# Editing a helical minibinder against a coiled coil protein

Target, a coiled coil domain-containing protein from Pseudomonadota: MADLEHYKAKLNAQLDEWKADLDKMRAKADSKSADARKEMNESIEALESKLAQGRSKLEELRGASTEAFESMRAGANNAWDSIKEAFDKAKSKF

Starting binder, 76 residues: ESIEELLEEFLNQLKNIQKRGEKEGKELVKHAKKKGKSKKEIKEAKEFAEETVEAAQIAALESFLKGLNEAVEQSQ

Modelled complex:
Amino acid sequence: MADLEHYKAKLNAQLDEWKADLDKMRAKADSKSADARKEMNESIEALESKLAQGRSKLEELRGASTEAFESMRAGANNAWDSIKEAFDKAKSKF
Amino acid sequence: ESIEELLEEFLNQLKNIQKRGEKEGKELVKHAKKKGKSKKEIKEAKEFAEETVEAAQIAALESFLKGLNEAVEQSQ
Repeated sequence: MADLEHYKAKLNAQLDEWKADLDKMRAKADSKSADARKEMNESIEALESKLAQGRSKLEELRGASTEAFESMRAGANNAWDSIKEAFDKAKSKF
Repeated sequence: ESIEELLEEFLNQLKNIQKRGEKEGKELVKHAKKKGKSKKEIKEAKEFAEETVEAAQIAALESFLKGLNEAVEQSQ
């Protein structure tokens, strides 16, 4: 359906933005020490694996529903709450 | 809310996680400098901020995958 392909295009655009961010990180790795470069490359590889999972999962999408996108929104809110708590705790340490 | 509006809000929330994480990291380092922390402590704050921003990117991607898995299951 045209609406489903529209939604897939928006989700793929988000994956493309993350890929561009990873490419920038990889380009910066050349200026790092050998140990920092290795650690940075390991993080990039993990994120690239997750991006590949995201693209593969999009190929399985067959339709859209309000409930599915409500669930996506809730997950994003939970991720932010966890990060905010980590920073709030860190301010008491530093 | 329409599906279009929910999708746009979801994508905006993901983008905000990354932006807010970067802002919080910069503020943490400024906070440590303002409190007169040692060079070692400021370095530790910078490392924590970098790791937390990276964790924010991972959390956003994992949230995207979890939501997408649920969308696929509901579409089957």

The site is a long, mostly helical surface that both binder helices contact. The target presents Y7, L11, L15, W18, L47, L51, F69 and M72 along one stretch, and W80, I83, F87 and F94 farther on. Charged target residues such as K10, K50, K57 and R73 sit among them.

All structures and binding outcomes here are computed, and none has been tested by experiment. Every edit is to the binder, and each trial builds on the incumbent, the best design up to that point.

## Trial 1: E8Y and E62Y

Against the target, the E8Y/E62Y form is predicted to perform on a par with the incumbent. Binder E8 and E62 form salt bridges with target K10 and K50. Both are lost: Y8 rests against target Y7, Y62 lies along K50, and the pose shifts. Aromatic packing may offset the lost charge pairs. The starting design stays.

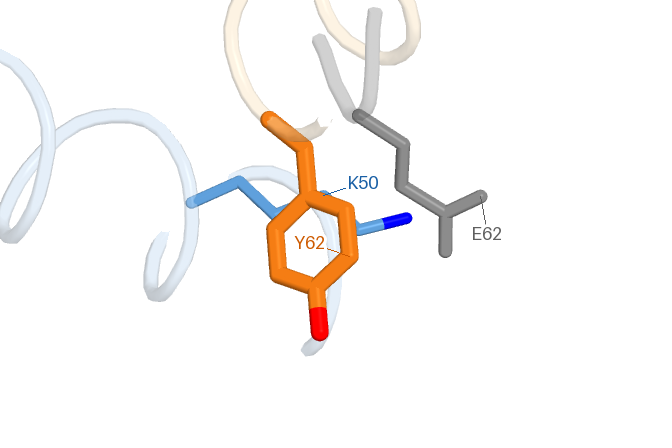
E62Y beside target K50, with the old side chain gray, the new one orange and target residues blue. Each close-up shows one of several predicted models, with close polar atoms joined by dashes; the text counts only contacts that most of the models share.

## Trial 2: A45M and F64H

The predicted effect of A45M with F64H on binding is unfavorable. In the incumbent, binder A45 meets target F94, and binder F64 sits against target L11, L15 and W18. The edited complex cannot be modeled reliably, so its contacts are unknown. A polar histidine plausibly suits that greasy patch poorly, though methionine could also crowd F94. Neither edit is kept.

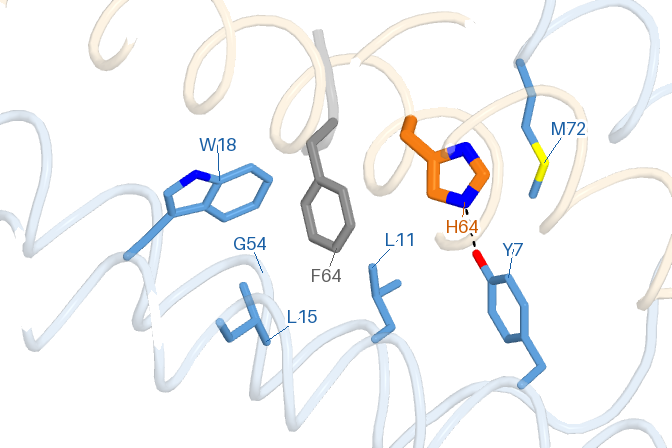
F64H among target L11, L15, W18 and M72.

## Trial 3: G21A and K35L

With G21A and K35L present, the binder's hold is predicted to tighten. Binder G21 grazes target W80 and F87, and alanine also reaches I83. Position 35 only brushes target F94, before and after. Binder E24 gains packing against W80. With so little direct change, the benefit may come from alanine steadying the first helix, though neither edit is isolated. Both are carried forward.

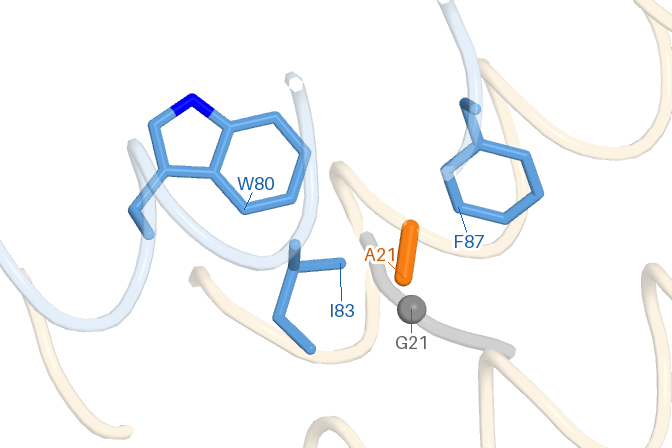
G21A near target W80, I83 and F87.

## Trial 4: E4H and L61W

The E4H/L61W form performs worse than the incumbent in the prediction. Binder E4 hydrogen-bonds to target H6 and pairs with K10; histidine exchanges both for packing on target Y7. Binder W61 meets the same target residues as leucine: W18, L47 and L51. The lost polar links or the indole's bulk could be responsible. Both edits are dropped.

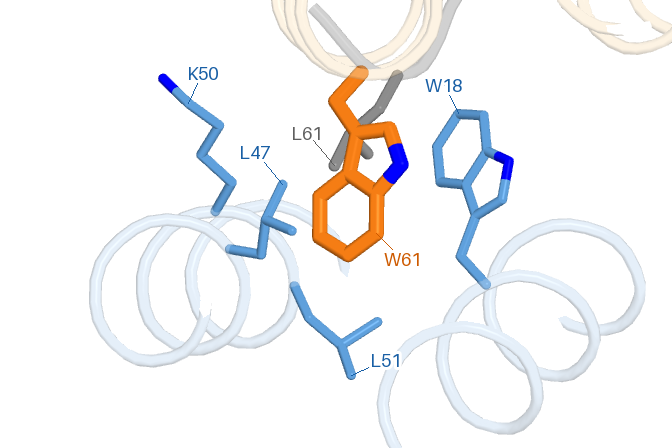
L61W against target W18, L47, K50 and L51.

## Trial 5: L11R and Q13D

The entry for L11R with Q13D lists an unfavorable predicted effect on binding. Binder L11 lies against target K10 and Q14, whereas arginine pairs with target E17. Binder Q13 packs against target R73 and hydrogen-bonds to N77; aspartate instead forms a salt bridge with R73, which binder E1 loses. The new charge pairs apparently fail to repay what they displace. The incumbent stands.

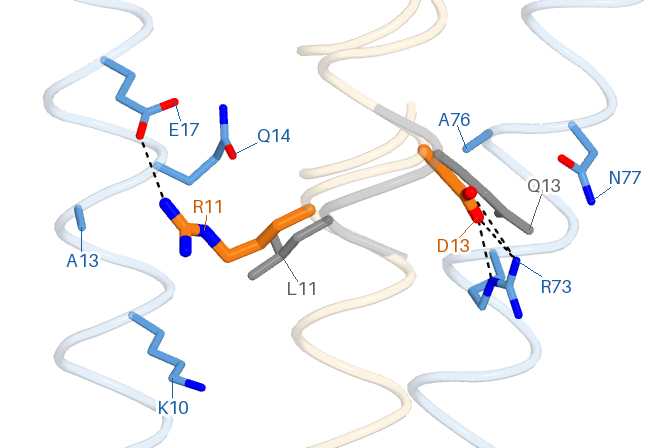
L11R and Q13D with target K10, Q14, E17, R73 and N77.

## Trial 6: E4R and S75T

Given E4R and S75T, the modeled hold on the target loosens. Like histidine before it, binder R4 contacts target Y7, here adding a backbone hydrogen bond, and gives up H6 and K10. Binder T75 keeps contact with target G63 but loses serine's hydrogen bond to the R62 backbone. Either loss could matter, and neither edit is retained.

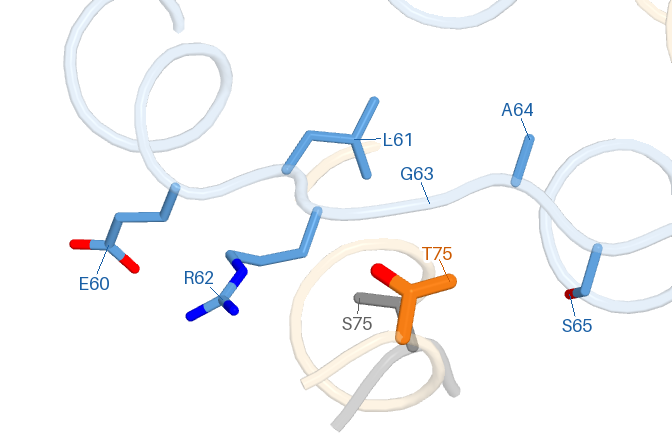
S75T beside the target loop around R62 and G63.

## Trial 7: A60S and L61I

Against the target, the A60S/L61I form is predicted to outperform the incumbent. Binder position 60 only skims target W18 as either residue. Binder I61 keeps leucine's contacts with target W18 and L51 and exchanges L47 for K50. The branched isomer may fit this hydrophobic patch better, but the contacts do not settle the cause. Both edits join the incumbent.

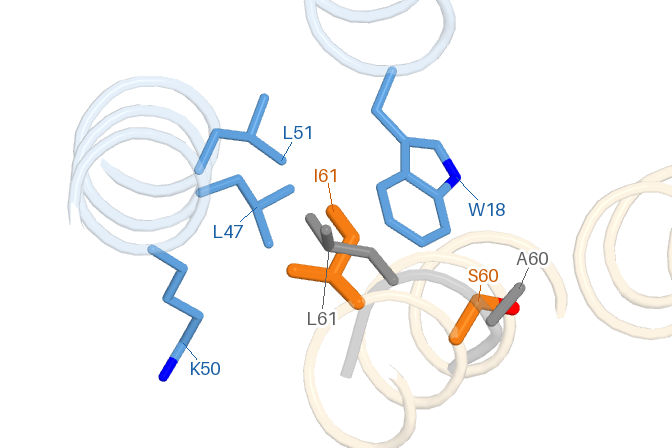
L61I and A60S near target W18, L47, K50 and L51.

## Trial 8: F10G

For F10G, the computed effect on binding is favorable. Binder F10 packs against target M72, R73 and A76, while glycine hardly reaches the latter two. Binder L14 now meets M72 and I17 meets A76, although binder L6, L7 and L11 each give up some packing. Glycine usually weakens a helix, so the gain suggests that removing the ring lets neighboring side chains settle closer. The edit is carried forward.

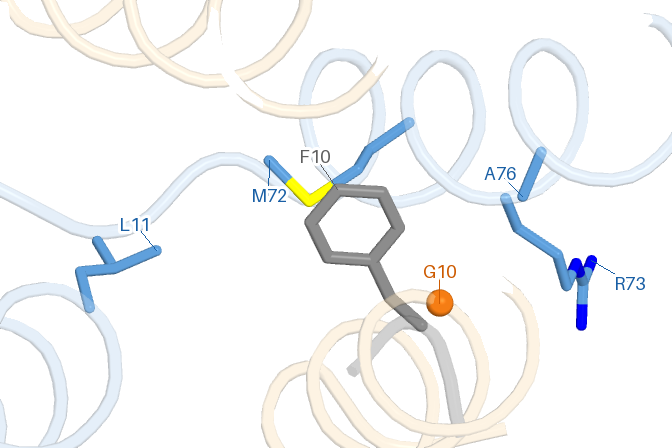
F10G facing target M72, R73 and A76.

## Trial 9: E1S and N69M

With E1S and N69M in place, the hold is expected to loosen greatly. Binder E1 loses its salt bridge with target R73, and serine hydrogen-bonds to target Y7 instead. Binder N69 only grazes target K57, whereas methionine packs against Q53 and K57. The lost charge pair is a possible cause, but the edits are not separated. Both are discarded.

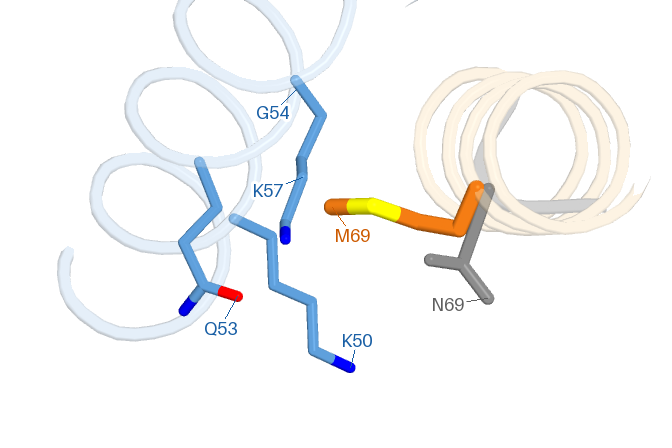
N69M beside target Q53 and K57.

## Trial 10: K15E and V72A

The K15E/V72A form is predicted to perform far worse than the incumbent. Binder K15 rests on target Q14, but glutamate finds no lasting partner. Binder V72 touches target K57, E60 and L61, and alanine reaches only K57. The smaller side chain probably leaves a gap, and the charge reversal may add to the cost. The incumbent is unchanged.

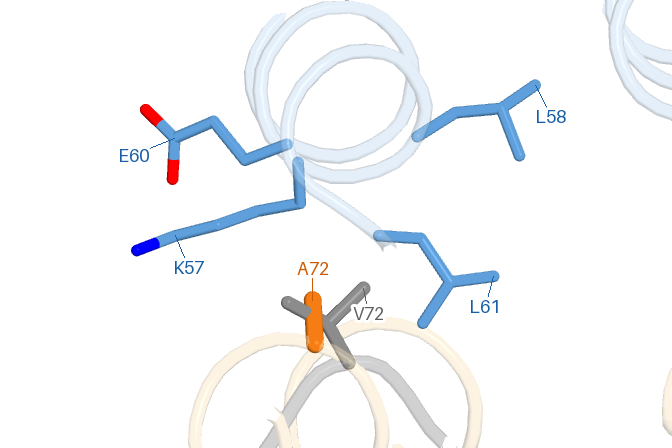
V72A with target K57, L58, E60 and L61.

## Trial 11: A21G and I61L

The entry for A21G with I61L, both reversions, lists the predicted effect as unfavorable. Binder G21 loses alanine's light touch on target I83. Binder I61, by now against target W18, L22 and L47, becomes a leucine against W18, L47, K50 and L51. Binder Q57 and I58 lose target M25, and binder E54 loses its salt bridge with target K32. This supports the A21/I61 pair without ranking its members, and both stay.

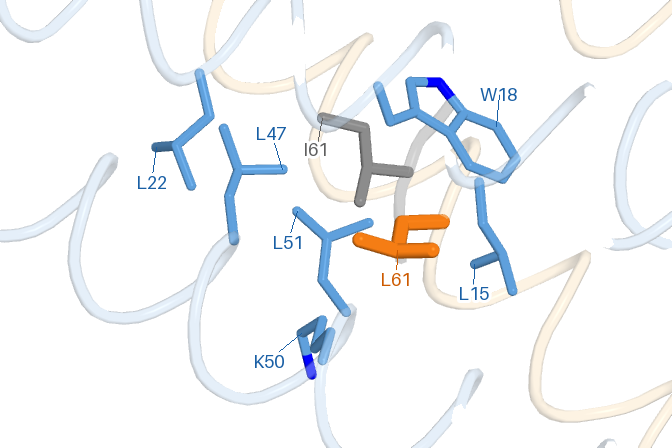
I61L among target W18, L22, L47, K50 and L51.

## Trial 12: Q13L and S63I

Provided Q13L and S63I are present, the modeled hold tightens. Binder L13 keeps glutamine's packing on target R73 and adds A76. Binder S63 hydrogen-bonds to the backbone of target G75, whereas isoleucine packs against that glycine. Small target residues leave a shallow surface that nonpolar side chains can cover, which may explain the joint gain. Both edits are carried forward.

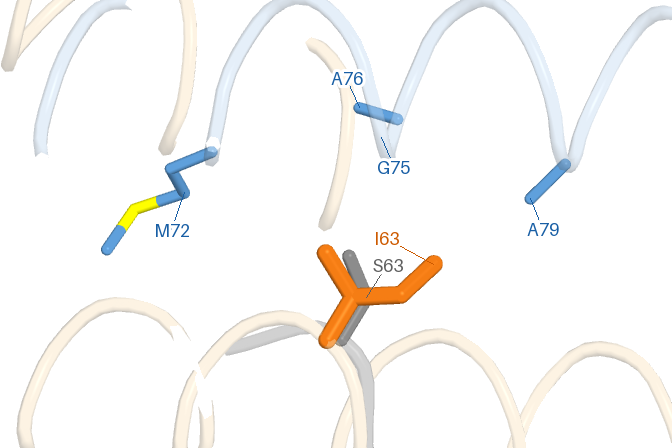
S63I near target M72, G75, A76 and A79.

## Trial 13: A71G and Q74M

Against the target, the A71G/Q74M form falls far below the incumbent in the prediction. Binder A71 lightly touches target L61, G63, S65, A68 and F69; glycine loses G63 and F69. Binder Q74 hydrogen-bonds to target S65 and the A68 backbone, while methionine only packs against E67. Lost hydrogen bonds and a more flexible helix are both plausible costs. Neither edit is kept.

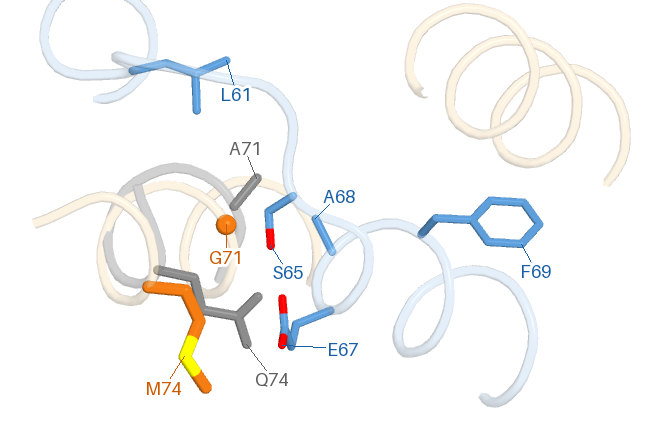
A71G and Q74M near target S65, E67, A68 and F69.

## Trial 14: L6K

The computed effect of L6K on binding is strongly unfavorable. Binder L6 nestles against target T66, F69, E70 and R73. Lysine keeps T66 and forms a salt bridge with E70, but gives up packing on the rest. This single edit suggests that nonpolar coverage here is worth more than a charge pair. Leucine stays.

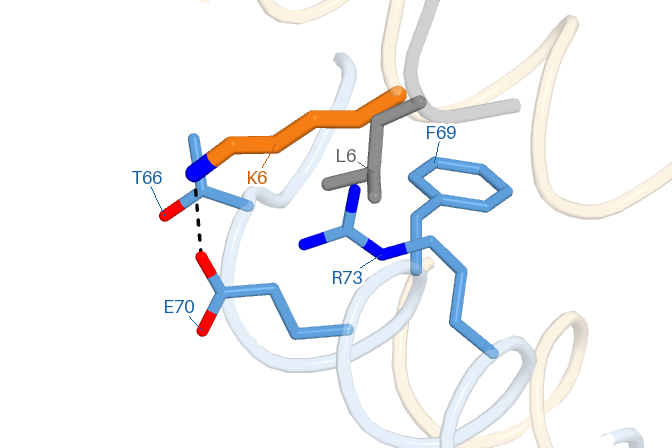
L6K with target T66, F69, E70 and R73.

## Trial 15: I17F

With I17F present, the hold is predicted to loosen sharply. Binder I17 sits on target A76, while phenylalanine reaches A79, W80 and I83 instead. Far along the helix, binder E1 loses target R73, and binder I3 loses target S65 and T66. The larger ring may unseat the helix despite its wider local contact. Isoleucine stays.

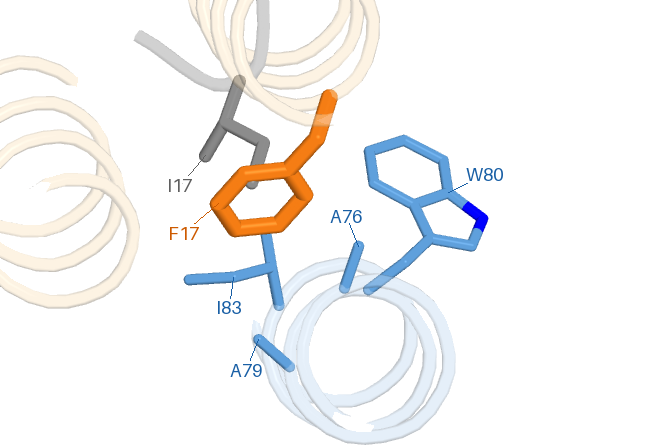
I17F near target A76, A79, W80 and I83.

## Trial 16: L7I and S60T

The L7I/S60T form is expected to perform much worse than the incumbent. Binder I7 keeps leucine's contacts with target Y7 and F69 but exchanges K10 for target L11. Binder S60 now packs against target W18, which threonine only skims. Binder E1 and I3 lose the same contacts as in trial 15. Both edits add a branch near the backbone, which may fit these helical positions poorly. Both are dropped.

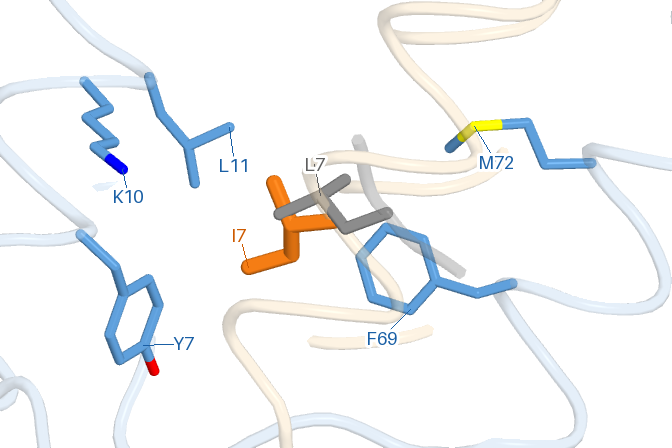
L7I among target Y7, K10, L11 and F69.

## Trial 17: T52V

The entry for T52V lists a strongly unfavorable predicted effect. Binder T52 rests against target F87, and the similarly sized valine keeps that contact and adds I83. The local contacts do not explain the result. The distant losses at binder E1 and I3 recur, hinting at a change in overall seating. Threonine stays.

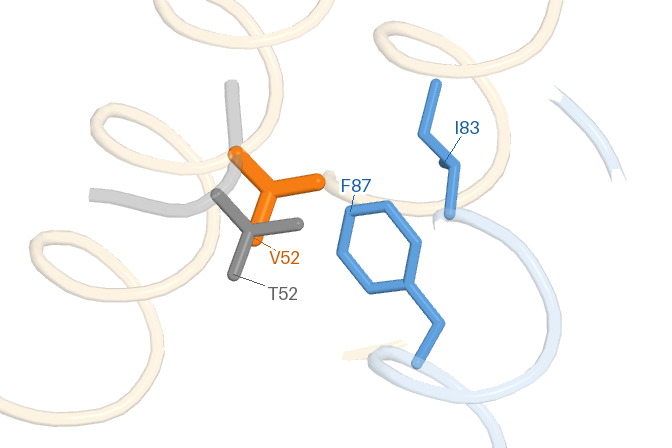
T52V beside target I83 and F87.

## Trial 18: G10F and R20E

Given G10F and R20E, the computed hold weakens greatly. The restored binder F10 packs against target M72 and R73, while binder L14 loses M72 and A76. Binder position 20 touches target W80 as either residue, though glutamate cannot offer arginine's cation–π attraction. The ring's displacement of L14 agrees with trial 8, but R20E may share the blame. Neither is adopted.

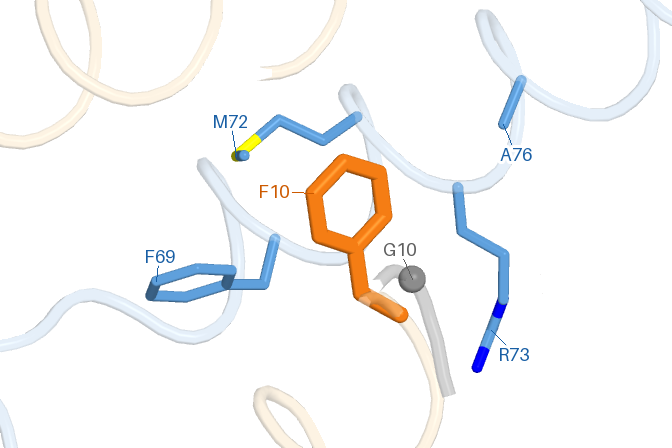
G10F facing target F69, M72, R73 and A76.

## Trial 19: E9K and L14W

Against the target, the E9K/L14W form is predicted to do far worse than the incumbent. Binder E9 packs against and pairs with target R73; lysine, sharing its charge, makes no stable contact. Binder W14 keeps leucine's contacts with target W18 and A76 but exchanges M72 for G75. Charge repulsion and excess bulk could each contribute. The incumbent stands.

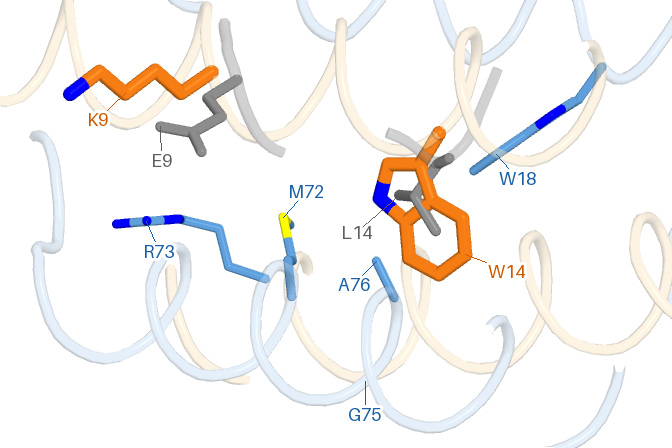
L14W and E9K with target W18, M72, R73, G75 and A76.

## The resulting design

The best design overall comes from trial 12 and carries F10G, Q13L, G21A, K35L, A60S, L61I and S63I. Its interface is modeled with confidence, and it is predicted to bind far better than the start.

Final binder: ESIEELLEEGLNLLKNIQKRAEKEGKELVKHAKKLGKSKKEIKEAKEFAEETVEAAQIASIEIFLKGLNEAVEQSQ

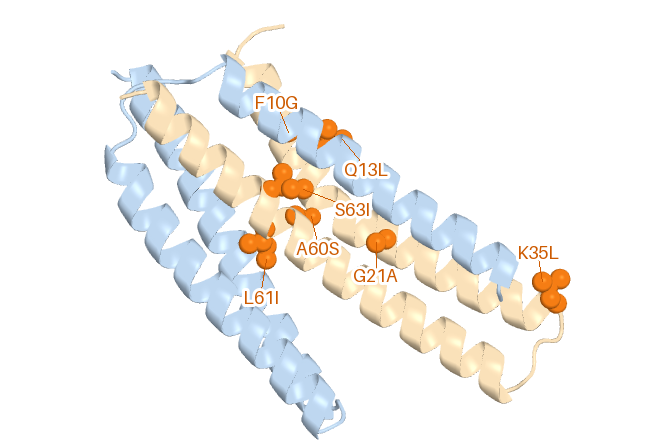
The whole final complex, with the target pale blue, the binder pale orange and side chains that differ from the start as orange spheres.

## What this target wants

The predictions favor a long nonpolar face with closely matched side chains. Binder L14, I61 and F64 gather around target W18, binder L6 and L7 cover target F69, and binder V72 meets target L61. Binder L28, A45 and F48 surround target F94. Single edits support leucine at binder position 6, glycine at 10, isoleucine at 17 and threonine at 52. Paired edits support A21 with I61, and nonpolar L13 with I63 over target G75 and A76.

Among polar contacts, the models favor acidic binder E1 and E9 beside target R73, E4 near target H6, and hydrogen bonds from binder Q74 and S75 to the target's R62–A68 stretch. These preferences come from paired edits and are less certain.

The predictions argue against aromatic bulk at binder positions 10 and 17, and tentatively at 14 and 61. They also disfavor trading good packing for a salt bridge, as at position 6. An added local contact is no assurance of better predicted binding, particularly when contacts elsewhere along the helix are lost.